An exposed helix and its neighbouring loops pose a mixed chemical problem: greasy side chains lie among amides and charges, and any partner must make up for the water it displaces. Such was the site on the tail completion protein, the target of this 66-residue minibinder. All structures were computed, and the effect of each swap was inferred from those predictions rather than measured.

Target sequence: MISTSQIQAKFDLIAMQWGNNNNIALVWRNSADNDMNEQAVSQLVGFPQHIPAPSISMGFQQSDIAKRGIYQVMLRAPRLSGTRQIYDAADALVEAFNEAMFYDGNYVSIGDDDQQLYLTAPAEIGADYEDDAGLHVAVTMNYRINNVRG

Starting binder: SFFFYPLSPEARPVMSEILREVQRAEERNPNLSDEDFQEMLDILSQVETVEDAERARAEIRRIISQ

Backbone model:
């Protein structure tokens, strides 16, 4: 059985490698004590979030249901810093995930039976927007895990 | 707690080493639980300086070798 935390951990590791390689800090959800979502940043930062799809198979065998969801990294850059830095970072993030989980049929092994975790489409860069907290760009990974019928 | 400052340049090679060790352990060490793996990622998420990275490396190696 593949847990939500196992899926998140596979994505988090790739995000950490990307952040380390590009000198970009990551701010993790699950902080109970700060208002970072609304604070201006002094440098480019990534905010990862895992959004698993809800189970929808209520009246039938659930052992064959594929797991699906979204992993998103919201990039935030300081206001008035231009768009080059944030799009360069987004491009590198897309490359990291596409190389690991999309191009050439690549996937990450997961679970006891080495099931395949992969992106159902290339990682996507959303439109930028700016507010009081900074300039924002979302990078979104739509994933699936193949189940074995049996 | 959040932190979001970039790694110091001196911490980056140490972090690359640790991330590789975590990846290998996750792939090859059947005794690591999901909780152990998440703990290692939580530790890494707090690293900013080379001193932080060296402490994280020691803690992560302890978890892997249990």
């Amino acid at each position: 059985m593949i847990s939500t935390s196992q899926i998140q951990a596979k994505f988090d590791l790739i995000a950490m490698q990307w952040g380390n390689n590009n000198n970009i800090a990551l701010v993790w959800r699950n902080s109970a004590d700060n208002d970072m979502n609304e604070q201006a940043v002094s440098q480019l930062v990534g905010f990862p979030q895992h959004i698993p799809a809800p189970s929808i198979s209520m009246g039938f065998q659930q052992s064959d249901i594929a797991k699906r969801g979204i992993y998103q990294v919201m990039l935030r850059a300081p206001r008035l810093s231009g768009t080059r830095q944030i799009y360069d970072a987004a491009d590198a993030l897309v490359e990291a995930f596409n190389e690991a989980m999309f191009y050439d049929g690549n996937y990450v092994s997961i679970g006891d039976d080495d099931q395949q975790l992969y992106l159902t489409a290339p990682a996507e860069i959303g439109a930028d927007y700016e507010d009081d907290a900074g300039l924002h760009v979302a990078v979104t990974m739509n994933y699936r895990i193949n189940n074995v019928r049996g | 707690s959040f932190f979001f400052y970039p790694l110091s340049p001196e911490a980056r090679p140490v972090m690359s080493e640790i991330l590789r060790e975590v990846q290998r352990a996750e792939e090859r060490n059947p005794n690591l639980s999901d909780e152990d793996f998440q703990e290692m990622l939580d530790i890494l998420s707090q690293v900013e300086t080379v001193e932080d990275a060296e402490r994280a490396r020691a803690e992560i190696r302890r978890i892997i070798s249990q």

The starting binder had no reliable placement on the target. Each mutant was made from the template, meaning the best design up to that point. Residues below belong to the binder unless labelled as the target's.

Between the template and the R12N/D34A/L44H mutant, the better predicted binder was the template. The swaps removed a positive charge from helix 1, and a negative charge and a leucine from helix 2. Neither design docked convincingly, so contacts could not explain the loss.

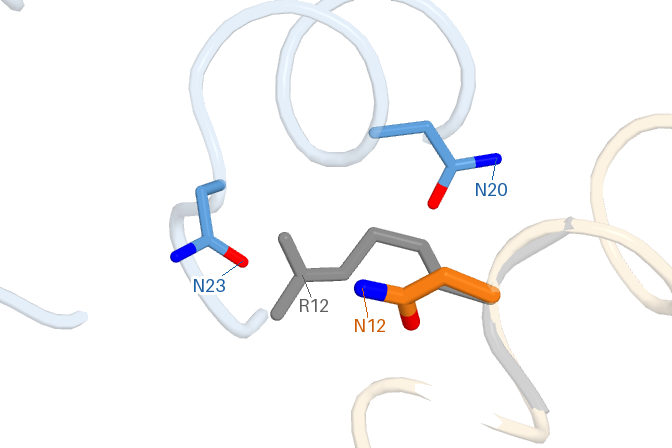
R12N near target N20 and N23, with the old binder overlaid on the new pose (old side chain gray, new orange, target residues blue). Throughout, dashed lines are the polar contacts of just the one model drawn; the text goes by what most predictions agree on, which may be fewer bonds.

For E26W, the binding prediction came out level with the template. A large aromatic ring in place of this helix 1 acid left the placement uncertain, and the swap was dropped.

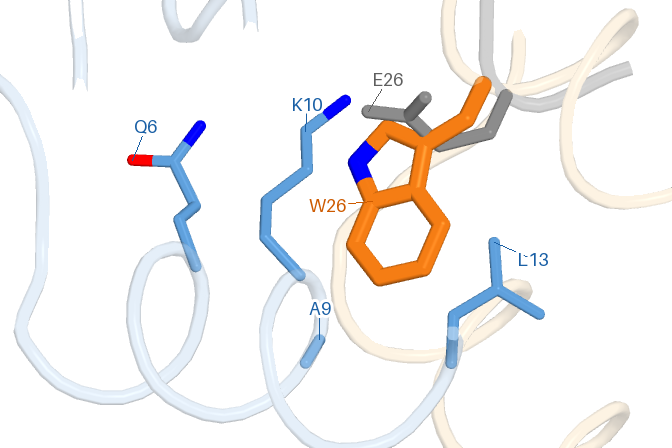
E26W with target Q6, A9, K10 and L13.

The F2G/F4M mutant was predicted to bind about as well as the template. Two aromatic rings left the N-terminal loop, but no trustworthy pose emerged, and the starting sequence stayed.

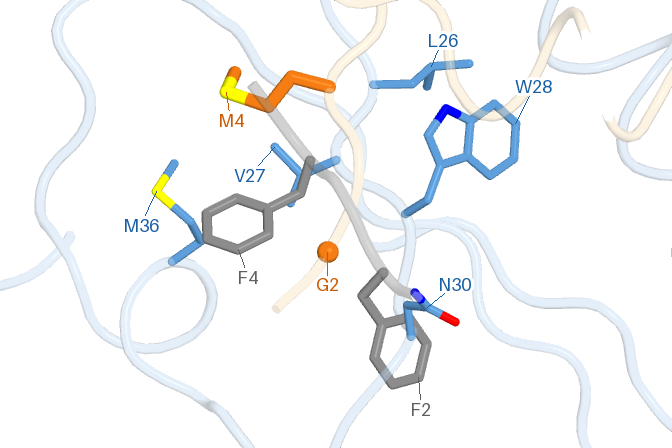
F2G/F4M near target L26, V27 and W28, with the old binder overlaid on the new pose.

E26D looked like a better binder than the template in the prediction. The complex now had a credible pose, with D26 on helix 1 forming a salt bridge to target K10. Aspartate carries glutamate's charge on a shorter, less flexible arm, which may have suited that lysine better. This mutant became the template.

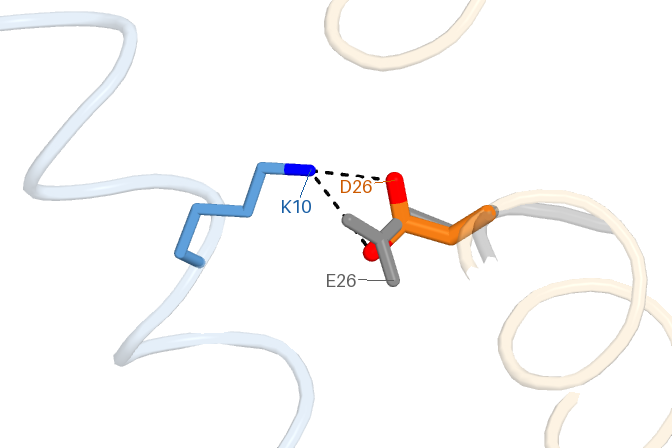
E26D beside target K10, with the old binder overlaid on the new pose.

Of the template and L19F/F37Y, the template was expected to bind better. L19 on helix 1 had rested against target M16, Q17 and N20, and F37 on helix 2 against target A9, K10 and L13. With both enlarged, the pose became unreliable. Crowding was a plausible cause, though neither swap could be blamed individually.

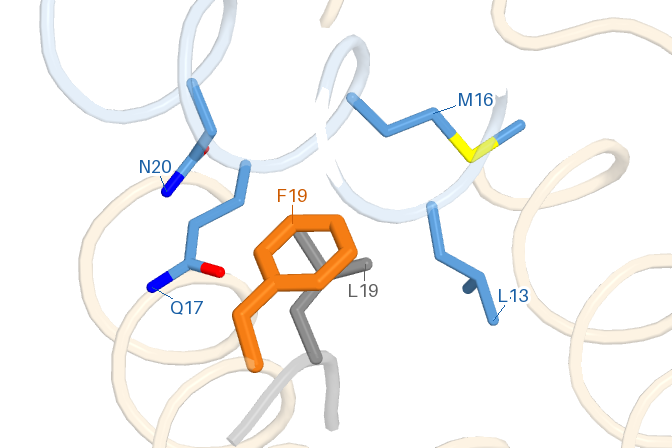
L19F with target L13, M16, Q17 and N20.

Computed binding for R12K showed a gain over the template. Arginine on helix 1 had touched and hydrogen-bonded to target N23; lysine kept both interactions and also lay against target N20. Its slimmer tip perhaps fitted these amides more easily while preserving the charge. K12 was carried forward.

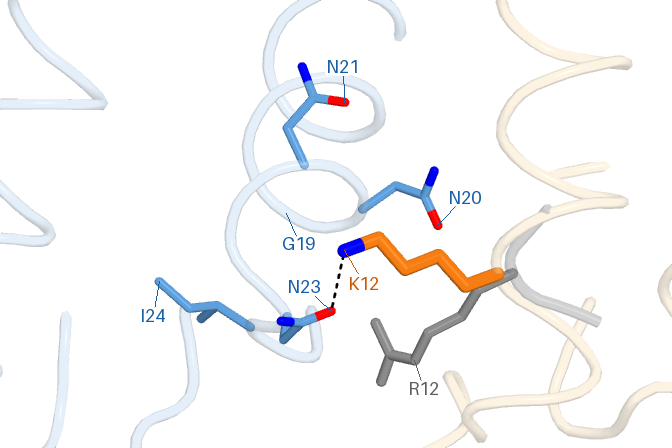
R12K with target G19, N20, N21, N23 and I24.

The M15L/L41V mutant was predicted to bind better, and both swaps were kept. Position 15 on helix 1 only grazed target N20 before and after. On helix 2, the smaller V41 retained target A9 and M16 but gave up target D12 and L13. Elsewhere, D34 traded its hydrogen bond to target Q6 for one to the backbone of target G111, Q38 met target A9, and K12 stopped packing against target N23. Helix 2 may have reseated, but the two swaps' contributions could not be separated.

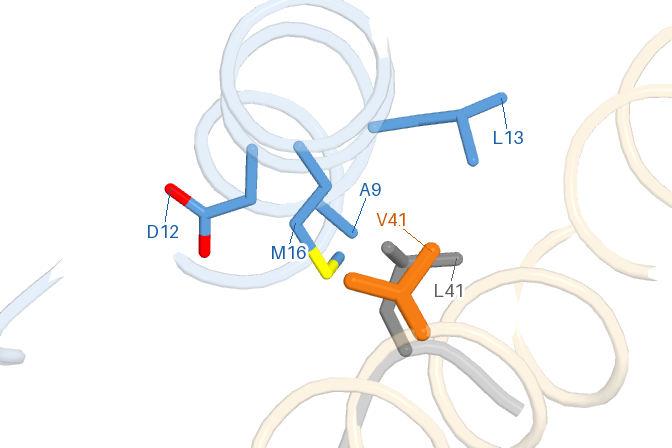
L41V with target A9, D12, L13 and M16.

As modelled, Q23H looked like a far worse binder than the template. Histidine on helix 1 kept glutamine's hydrogen bond to target Q17 and added packing against target L13 and Q17. Meanwhile, D34 regained its bond to target Q6, and Q38 left target A9. These contacts did not explain so large a loss, although a rigid ring might fit less comfortably than a flexible amide.

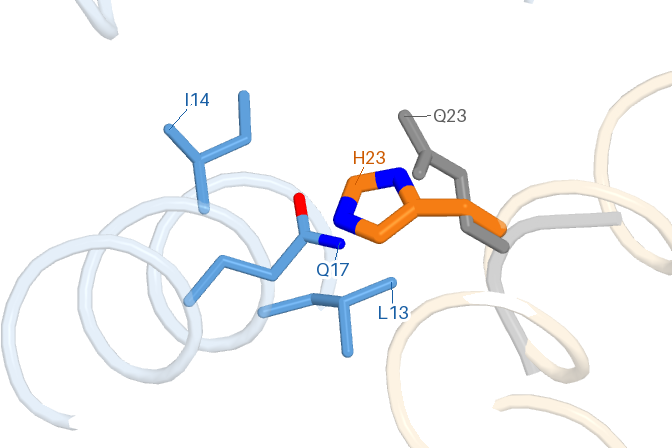
Q23H with target L13, I14 and Q17.

Between the template and F3S, neither emerged as the better predicted binder. The loop phenylalanine had leaned on target L26, V27 and W28, whereas serine merely brushed these and target S31 and D33. Y5 also lost contact with target N20. The ring at position 3 seemed dispensable, but the template stood.

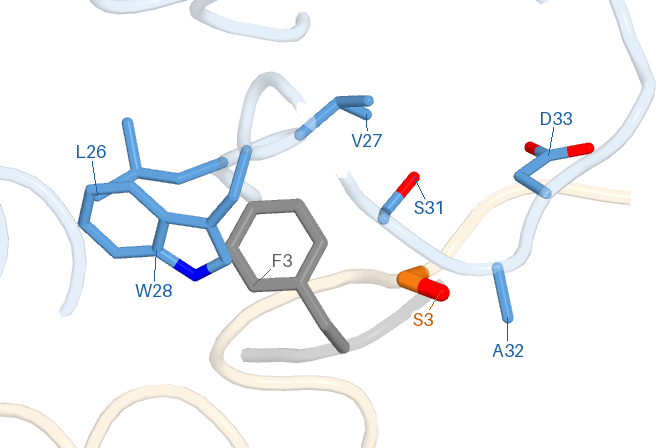
F3S with target L26, V27, W28, S31 and D33.

For F2G/I18V/E48Q, predicted binding improved on the template. F2 had packed against target V27, while G2 made a backbone-to-backbone hydrogen bond with target W28, possibly helped by glycine's conformational freedom. Y5 shifted from target N20 to target A25, and Q38 gained a hydrogen bond to target S5. Positions 18 (helix 1) and 48 (a loop) had no lasting target contact in either design. All three swaps were kept, with none isolated as the cause.

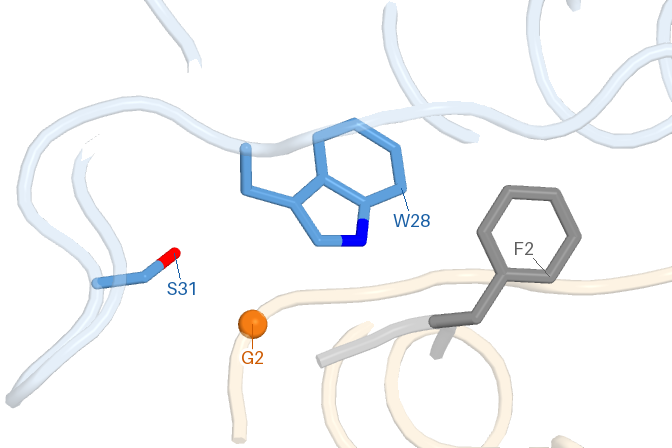
F2G near target W28 and S31, with the old binder overlaid on the new pose.

The V22Y/Q23Y/D26Y mutant was expected to bind far worse. In the template, V22 covered target L13, Q23 hydrogen-bonded to target Q17, and D26 paired with target K10. Three tyrosines added considerable bulk to this face of helix 1 and removed the salt-bridging charge. Either could have explained why no dependable pose remained.

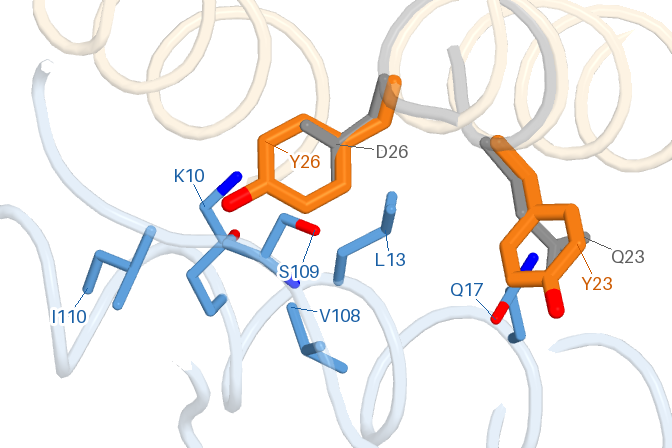
Q23Y and D26Y near target K10, L13 and Q17, with the mutant overlaid on the earlier pose.

F3T/P6N looked like a weaker binder than the template in the calculation. In the N-terminal loop, T3 kept phenylalanine's contact with target V27 and added target W28, while N6 lost proline's faint touch on target N20. Since serine had been tolerated at position 3, losing proline's stiffness seemed the likelier cause, though this pair could not establish that.

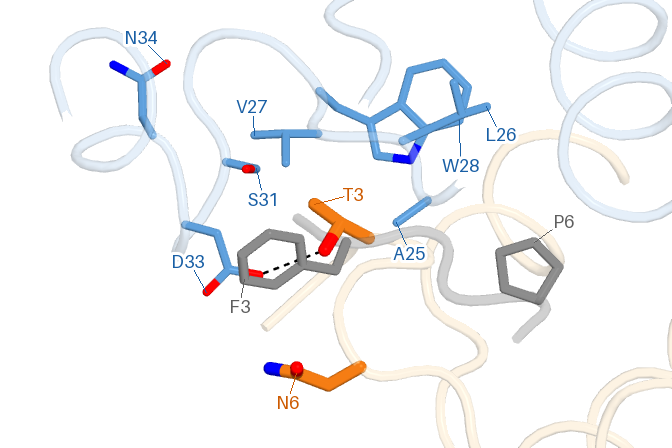
F3T/P6N with target A25, L26, V27, W28 and D33.

Of the template and L44A, the prediction favored the template. Both side chains reached from helix 2 to target M16. In the mutant, S45 also met that methionine, and L19 gained target L13 while losing target N20. Alanine probably covered the methionine less fully than leucine had.

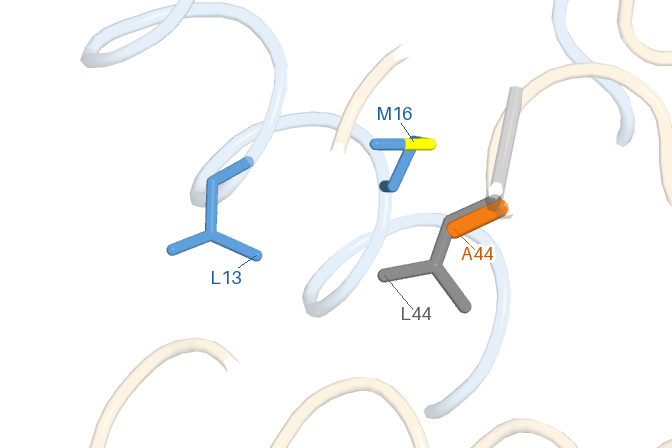
L44A with target L13 and M16.

Modelled binding for S16N fell far below the template's. Serine and asparagine at this helix 1 position both hydrogen-bonded to target N20, so the contacts left the drop unexplained. There may have been room for only a small polar group.

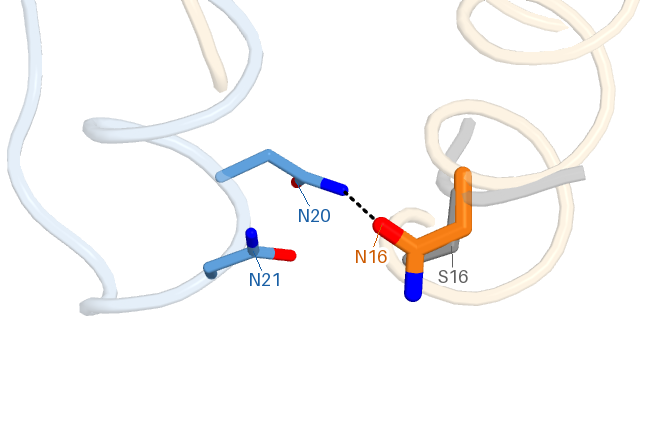
S16N with target N20 and N21.

The P6M mutant was predicted to bind worse. Proline's light contact with target N20 disappeared, and methionine found no stable partner. Both mutants lacking P6 had now fared worse, suggesting that its ring helped hold the loop in shape.

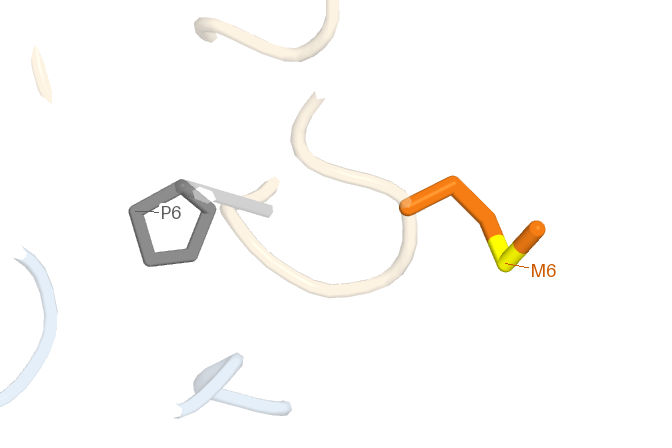
P6M, with the old binder overlaid on the new pose and no target residue near enough to draw.

F3T/Q38I looked like a stronger predicted binder than the template. T3 exchanged phenylalanine's packing against target V27 for a hydrogen bond to target D33. On helix 2, Q38 had hydrogen-bonded to target S5 and touched target S5 and A9; I38 instead packed against target S5 and Q6. V41 lost contact with target M16. The new polar bond, isoleucine's nonpolar surface, or both could have helped, and both swaps were kept.

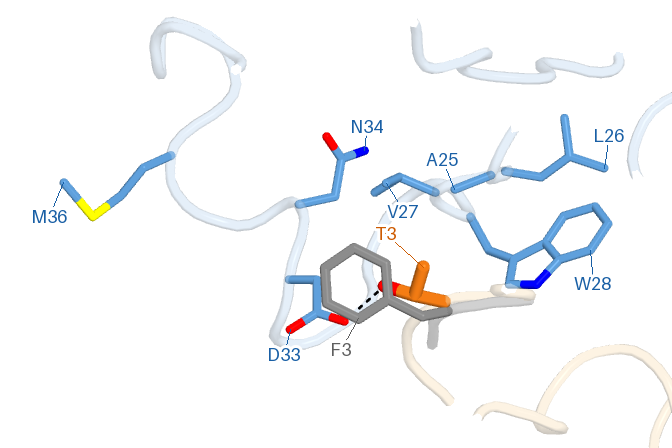
F3T with target V27, W28, D33 and N34.

Between the template and L19K, the template was by far the better predicted binder. Leucine on helix 1 had nestled among target M16, Q17 and N20, and with lysine the binder no longer docked reliably. Burying a charge without an acidic partner was the likely cost.

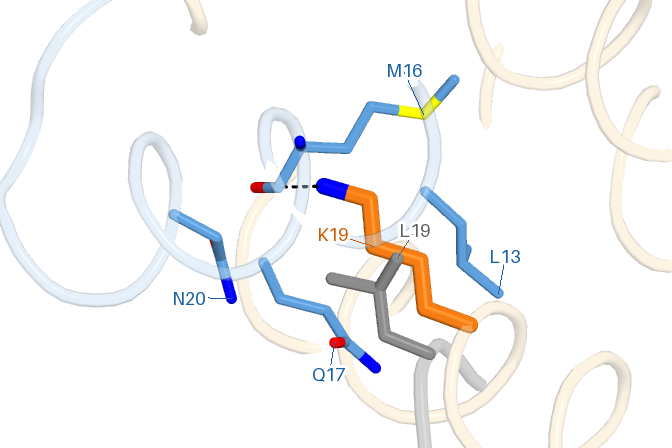
L19K with target L13, M16, Q17 and N20.

The best design overall was the F3T/Q38I mutant, which carried F2G/F3T/R12K/M15L/I18V/E26D/Q38I/L41V/E48Q relative to the start. Its interface was confidently modelled, and it was predicted to bind far better than the starting binder.

Final sequence: SGTFYPLSPEAKPVLSEVLREVQRADERNPNLSDEDFIEMVDILSQVQTVEDAERARAEIRRIISQ

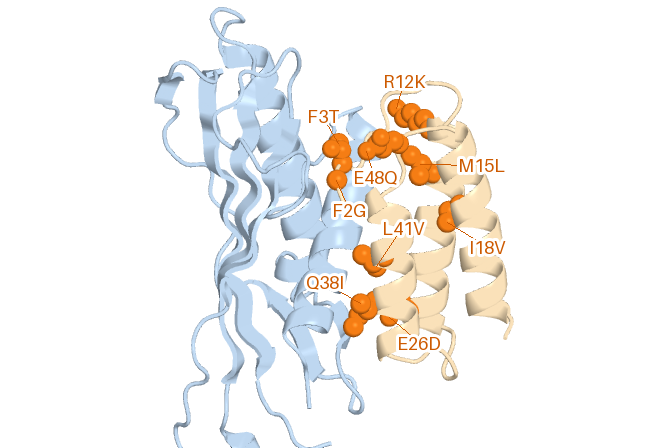
The final complex, with the target pale blue, the binder pale orange and side chains differing from the start as orange spheres.

For this target, the predictions favored a nonpolar core, with L19, V22, F37, V41 and L44 covering the stripe formed by target A9, L13 and M16, and I38 beside target S5 and Q6. Around it they favored polar side chains of particular sizes: aspartate at 26 for target K10, glutamine at 23 for target Q17, serine at 16 for target N20 and lysine at 12 for target N23.

The preferred N-terminal loop paired backbone to backbone with the target, G2 with target W28 and F4 with target L26. F4 also packed against target M16 and W28, T3 and Y5 hydrogen-bonded to target D33 and Q43 respectively, and proline stayed at 6. Several of these preferences rested only on grouped swaps or modelled contacts.

The predictions argued against lysine at 19, asparagine at 16, histidine at 23, alanine at 44 and replacing P6. They also disfavored enlarging 19 and 37 together, or loading 22, 23 and 26 with tyrosines. At the polar positions, side-chain size and shape appeared to matter even when the hydrogen bond survived.